Biochemist: The target is a DUF5348 domain-containing protein from Paenibacillaceae, possibly a single domain of it: MRKNAFLTYDPSKDQWGVKLRGRWYRMSCGERFGLKIGRTYVGCRLELDTTWYVELPDNTRFILHPRSAYSVSVEA

The starting binder is a nanobody, numbered sequentially like the target: QVQLQESGGGLVAAGGSLRLSCAASGNVFRLVSVGWYRQAPGKERELVASIFITGSIKYADSVKGRFTISRDNAKNTVYLAMASLKPEDTAVYYCAAADYRNWFARPDNAEDMDYWGQGTQVTVSS

Co-folded model of the target and the binder:
Amino acid sequence: MRKNAFLTYDPSKDQWGVKLRGRWYRMSCGERFGLKIGRTYVGCRLELDTTWYVELPDNTRFILHPRSAYSVSVEA
Amino acid sequence: QVQLQESGGGLVAAGGSLRLSCAASGNVFRLVSVGWYRQAPGKERELVASIFITGSIKYADSVKGRFTISRDNAKNTVYLAMASLKPEDTAVYYCAAADYRNWFARPDNAEDMDYWGQGTQVTVSS
């Protein structure tokens, strides 16, 4: 079942994750989810190179900014 | 529910031009990729051109420099302008689109497309 959530950064652990029903779930490198772009959720994959980013299906790299929260859809 | 309707096919002389249209209707907000595919008799369906929601475009090597894909978001329509047409371009041309819920859909892969039009015949005479 897919759930809408906010993807946020935890600087103490250098990790991204989502909060579902009051519980934090770390998002691992290689995990896929939907990233909201405009009115549409676009499939993407979380990765880390020099910085955190998501890779879109067209190979665009979208850099994640640690102070931002991103609307996402995740498989729970 | 998304419906794709192609138009603009026909018979054209070699060296000529033709413009195909793909009008999308229904829940068009679901579409993350729209593309053109073609299938000649006895051949496998192949990508011609695709446009992703980011604006990224891909072309098959065989049509680069001759074909142009474009999008009019106000009309929910994707176009394929075909120039310098060759007899080898003769095929049924299909519009296809990927739904955002298919997180694994590659924008240039026919097997990942969720919606297909019925096709429009393009015939290039020598």

Structural biologist: All structures and binding effects here are computed, not measured.

Biochemist: What does I53L do in the binder's CDR2?

Structural biologist: It is predicted to weaken binding. I53 rests against the target's T40, whereas the leucine variant has no reliable bound pose. The two side chains are the same size, so isoleucine's branch near the backbone may matter. We keep I53.

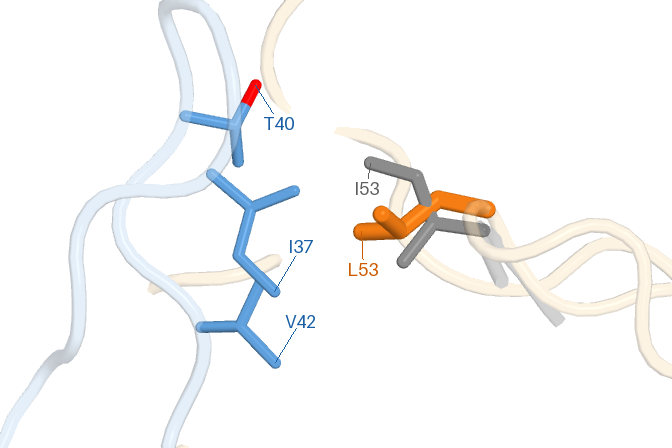
I53L near target I37, T40 and V42, with the old side chain gray, the new one orange and target residues blue. These views use one predicted model apiece and draw its polar contacts as dashes; the text follows the consensus of the predictions, so the two can differ.

Biochemist: And the charge reversal E111K in CDR3?

Structural biologist: Computed binding is about unchanged. Neither glutamate nor lysine makes a lasting contact with the target, which probably explains the indifference. E111 stays.

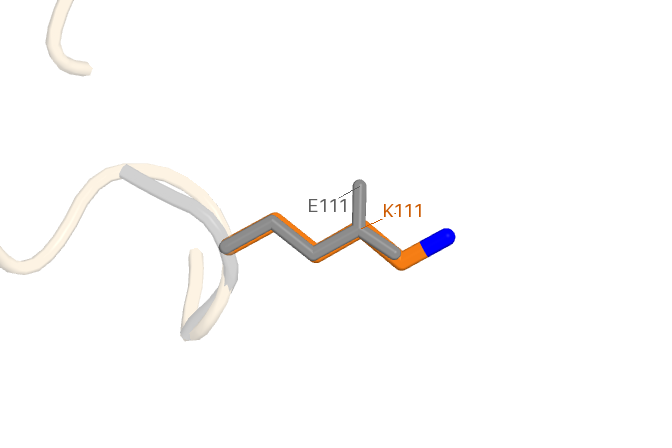
E111K, with no target residue near enough to draw.

Biochemist: What about T54Y in CDR2?

Structural biologist: That is predicted to strengthen binding. Threonine hydrogen-bonds to the target's D58. Tyrosine preserves that bond and also lies against I37, V42, L56, P57 and D58, so covering this largely hydrophobic patch is a likely source of the gain. Nearby, binder V32 and I53 pick up target V42, while F52 and S56 lose some packing. This becomes the best design so far.

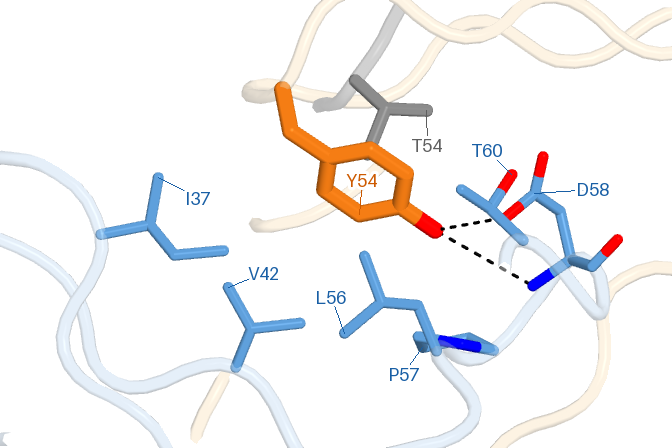
T54Y with target I37, V42, L56, P57, D58 and T60.

Biochemist: How does F52L/I53P/Y100F/F104L fare on that background?

Structural biologist: Computed binding drops sharply, and no convincing complex emerges. Previously, binder F52 lay against target D58, I53 against T40 and V42, Y100 against T40 and Y41, and F104 against R32. Proline could distort CDR2, and the leucines remove flat rings, but this variant cannot separate those effects. None is kept.

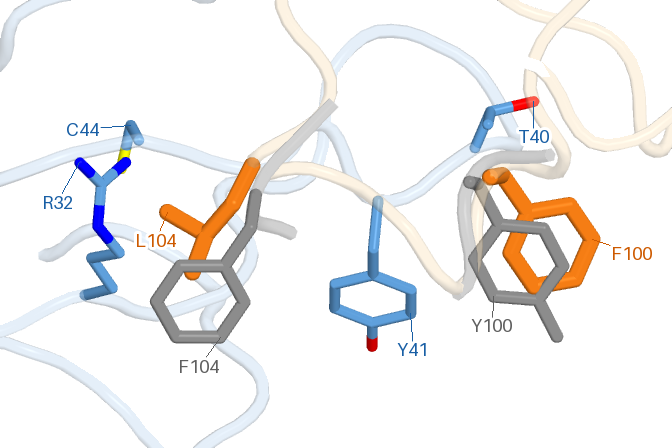
Y100F and F104L, overlaid on the earlier design's pose, with target R32, T40, Y41 and C44.

Biochemist: And F29Y/S56G/R101M/F104V, across all three CDRs?

Structural biologist: The set is predicted to be damaging. Binder position 29 loses its backbone hydrogen bond to target T40, glycine gives up serine's bond to D58, and valine hardly reaches R32. Binder Y100 also leaves T40 and Y41. M101 retains the backbone bond to target R2 and adds packing there, and binder F52 and K58 gain contacts, but apparently the losses dominate. We set it aside.

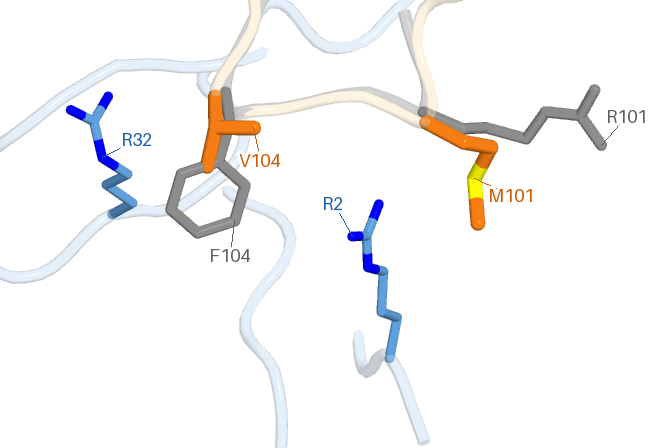
R101M and F104V beside target R2 and R32.

Biochemist: What happens with Y54D?

Structural biologist: It is predicted to weaken binding greatly, leaving no dependable pose. Aspartate removes the ring that covered the hydrophobic patch and would put a negative charge beside the target's D58. Since the small, neutral threonine was accommodated here, charge is the likelier problem. Y54 remains.

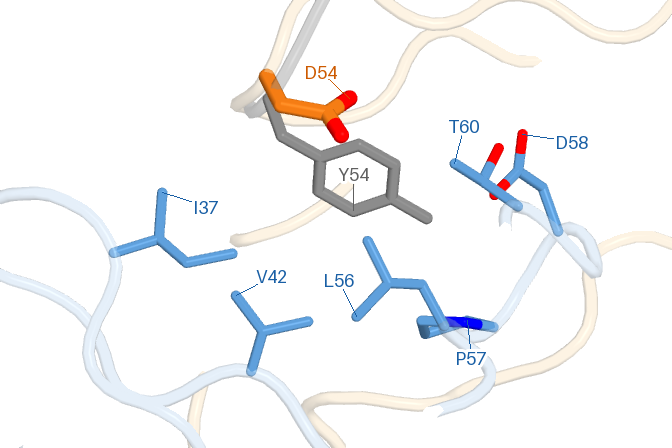
Y54D, overlaid on the earlier design's pose, with target I37, V42, L56, P57, D58 and T60.

Biochemist: What does F104L do alone?

Structural biologist: Computed binding falls steeply, again without a credible pose. Phenylalanine packs against the target's R32, and an aromatic face can pair well with arginine in a way leucine cannot, though that single contact hardly explains so large an effect. This mutation could have sufficed to undermine the earlier variant containing it. It is not adopted.

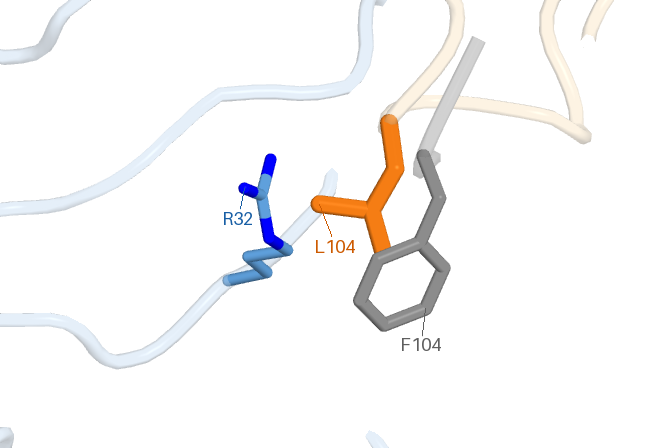
F104L, overlaid on the earlier design's pose, beside target R32.

Biochemist: How about F29L/W103F/A105S/P107I?

Structural biologist: Together they are predicted to be very damaging, and the binder finds no settled placement. Its W103 had the broadest footprint, spanning target R2, R32, F33, G34, G43, S73 and V74, which a smaller ring might not fill. But binder F29 also bonded to T40 through its backbone, A105 grazed P57, and P107 met D58, so tryptophan's loss is only a suspect. All four are dropped.

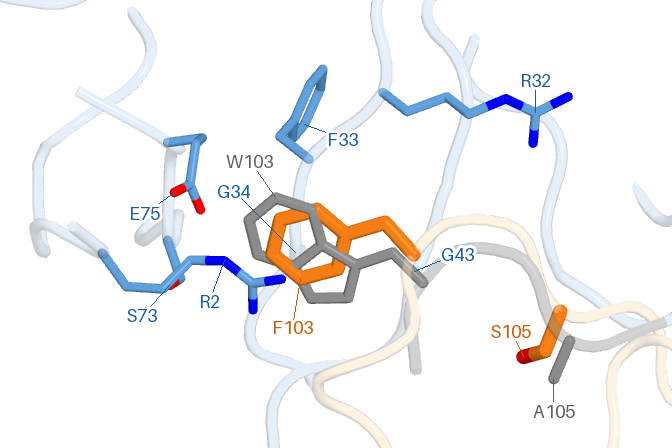
W103F and A105S with target R2, R32, F33, G34, G43, S73 and E75.

Biochemist: And V32I in CDR1?

Structural biologist: Computed binding goes down. Both side chains sit against the target's V42, and binder F52 even regains target P57, so the contacts do not account for the decline. Valine stays.

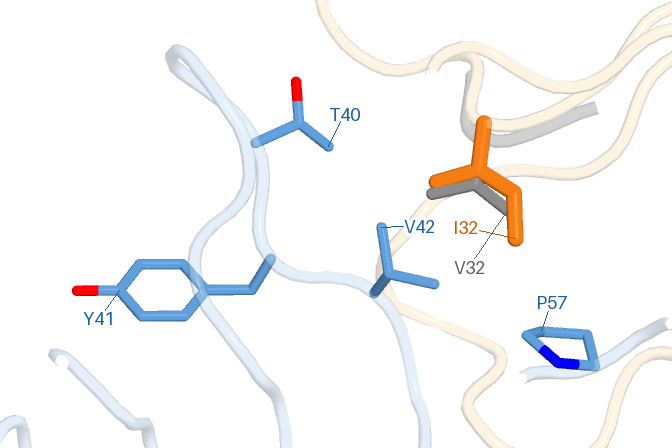
V32I near target T40, Y41, V42 and P57.

Biochemist: What comes of Y100S in CDR3?

Structural biologist: It is predicted to be advantageous. Tyrosine leaned on the target's T40 and Y41, whereas serine hydrogen-bonds to the backbone of Y41. Binder K58 also comes to rest against target D58. Either the new bond or the reduced bulk could be responsible. The best design so far now carries Y54 and S100.

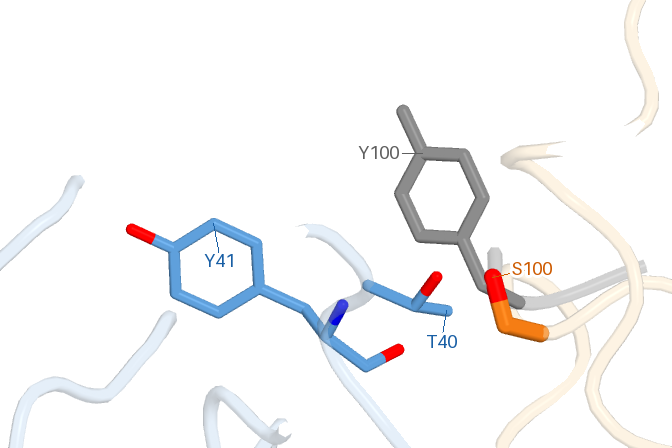
Y100S beside target T40 and Y41.

Biochemist: Then what does S100A do?

Structural biologist: It is predicted to be tolerated, with little change in binding. Alanine loses the hydrogen bond and only brushes target T40, Y41 and G43. That suggests serine's advantage came more from being small than from its hydroxyl. S100 stays for now.

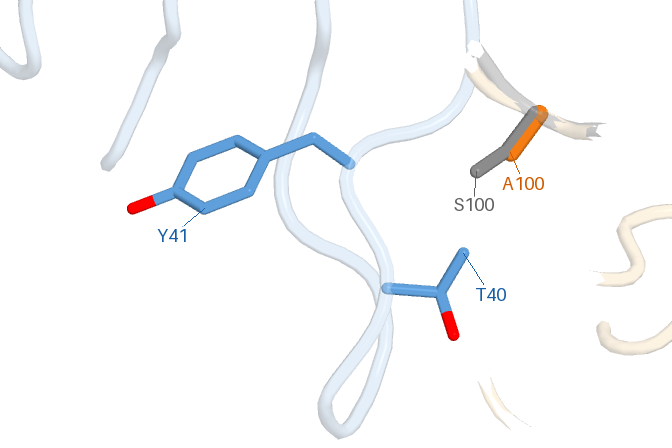
S100A beside target T40 and Y41.

Biochemist: Next is F29D/Y54T/S100A/F104R. How does it compare?

Structural biologist: Computed binding goes up. Binder D29 forms a salt bridge with target R39 while keeping the backbone bond to T40. T54 surrenders tyrosine's broad packing but still hydrogen-bonds to target D58, and binder F52 and S56 recover their earlier contacts. A100 loses serine's bond, which made little difference alone. R104 packs against target R32 despite their like charges, so a ring is not essential there. The salt bridge is a plausible contributor, but it is not isolated. All four enter the best design so far.

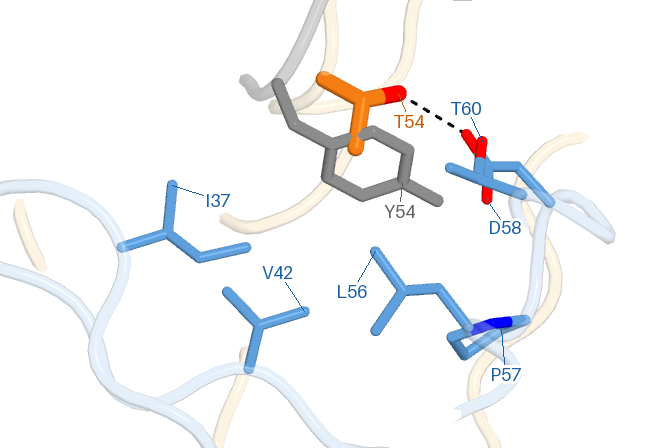
Y54T with target I37, V42, L56, P57, D58 and T60.

Biochemist: And D29H/L31I/R101F/A105V on top of that?

Structural biologist: This combination is predicted to strengthen binding further. Binder H29 keeps the backbone bond to target T40 but loses the R39 salt bridge, which thus appears dispensable. I31, like leucine, scarcely meets T40. F101 retains the backbone bond to target R2 and adds packing on it, replacing a positive side chain near that arginine. V105 sits against target P57, which alanine only grazed, while binder P107 leaves D58. The added packing may explain the gain, though credit belongs to the group. This is now the best design so far.

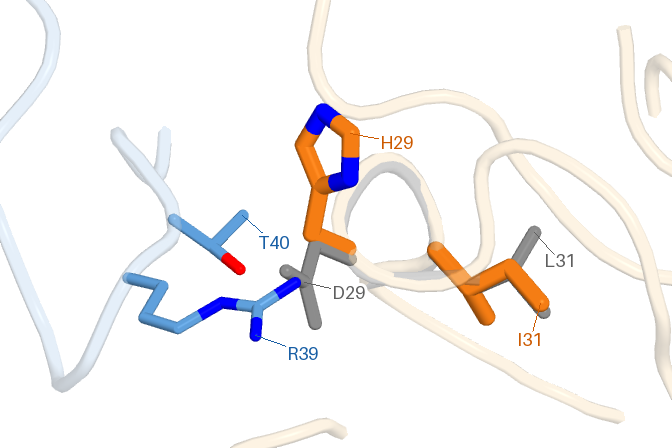
D29H and L31I near target R39 and T40.

Biochemist: What is the effect of I31L/T54V/S56T/P107V?

Structural biologist: Computed binding goes down a long way, with no trustworthy pose. Binder T54 and S56 both hydrogen-bonded to target D58. Valine cannot donate that side-chain bond, and threonine adds bulk at 56. Replacing P107, which lay against target P57, might also loosen CDR3. Leucine at 31 was present in earlier bound models, making it a less likely cause. Nothing is carried forward.

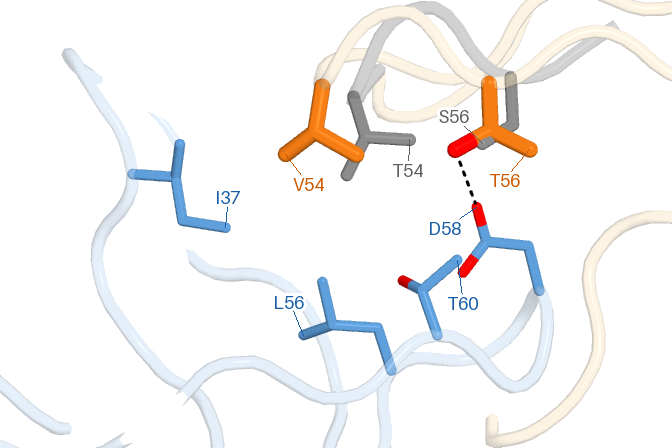
T54V and S56T with target I37, L56, D58 and T60.

Biochemist: And F52V/S56P/F101L/V105G?

Structural biologist: They are predicted to weaken binding severely, and no clear bound arrangement remains. The mutations shrink binder F52, which covered target V42, P57 and D58, and remove the S56 hydroxyl that bonded to D58. They also take away the ring against target R2 and the valine against P57. Any of these could contribute, and none is retained.

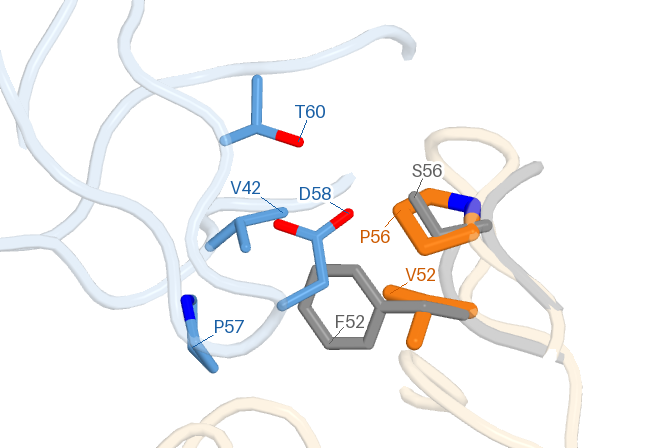
F52V and S56P, overlaid on the earlier design's pose, with target V42, P57, D58 and T60.

Biochemist: What about R104S in CDR3?

Structural biologist: It is predicted to be tolerated, leaving binding much the same. Serine still touches the target's R32 and replaces the like-charge pairing with a hydrogen bond. That sounds favorable, yet no clear gain follows, and the contacts do not say why. R104 stays.

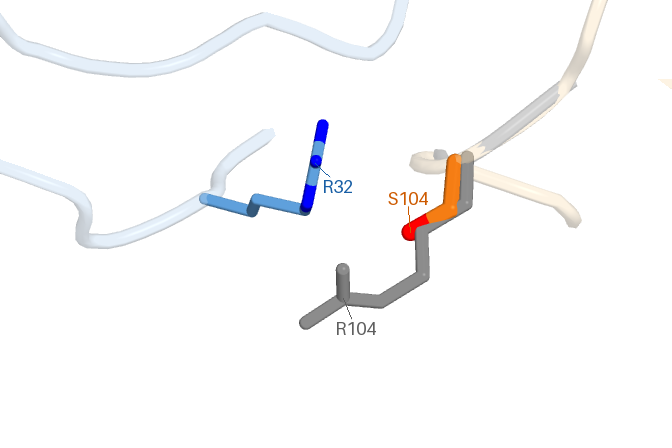
R104S beside target R32.

Biochemist: Which design is best overall?

Structural biologist: The one carrying F29H/L31I/Y100A/R101F/F104R/A105V relative to the start, with position 54 back at threonine. It is predicted to bind far more strongly than the starting nanobody, with a confidently modelled interface.

Its sequence is: QVQLQESGGGLVAAGGSLRLSCAASGNVHRIVSVGWYRQAPGKERELVASIFITGSIKYADSVKGRFTISRDNAKNTVYLAMASLKPEDTAVYYCAAADAFNWRVRPDNAEDMDYWGQGTQVTVSS

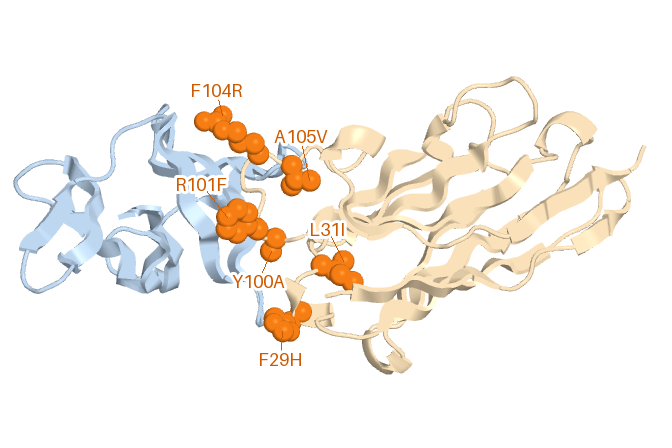
The whole final complex, with the target pale blue, the binder pale orange and side chains that differ from the start as orange spheres.

Biochemist: So what does this target want from a binder?

Structural biologist: The predictions favor neutral hydrogen-bond donors facing target D58: threonine or tyrosine at binder position 54 and serine at 56. Around target T40, V42 and P57, they favor hydrophobic packing from binder V32, F52, I53, V105 and P107. Binder W103 makes the widest contact, across the strands bearing target R32 and V74, and is worth preserving, although it was never changed alone.

Binder positions 29 and 101 supply backbone hydrogen bonds to target T40 and R2 with a variety of side chains, and the best design uses histidine and phenylalanine. Position 100 does best with a small residue, serine or alanine. Position 104 accepts phenylalanine, arginine or serine against target R32, in the backgrounds tried.

The predictions argue against aspartate at binder position 54, leucine at 53 or 104, and isoleucine at 32, so even conservative hydrophobic swaps need care. Prolines in CDR2 also look risky, though they appeared only alongside other mutations.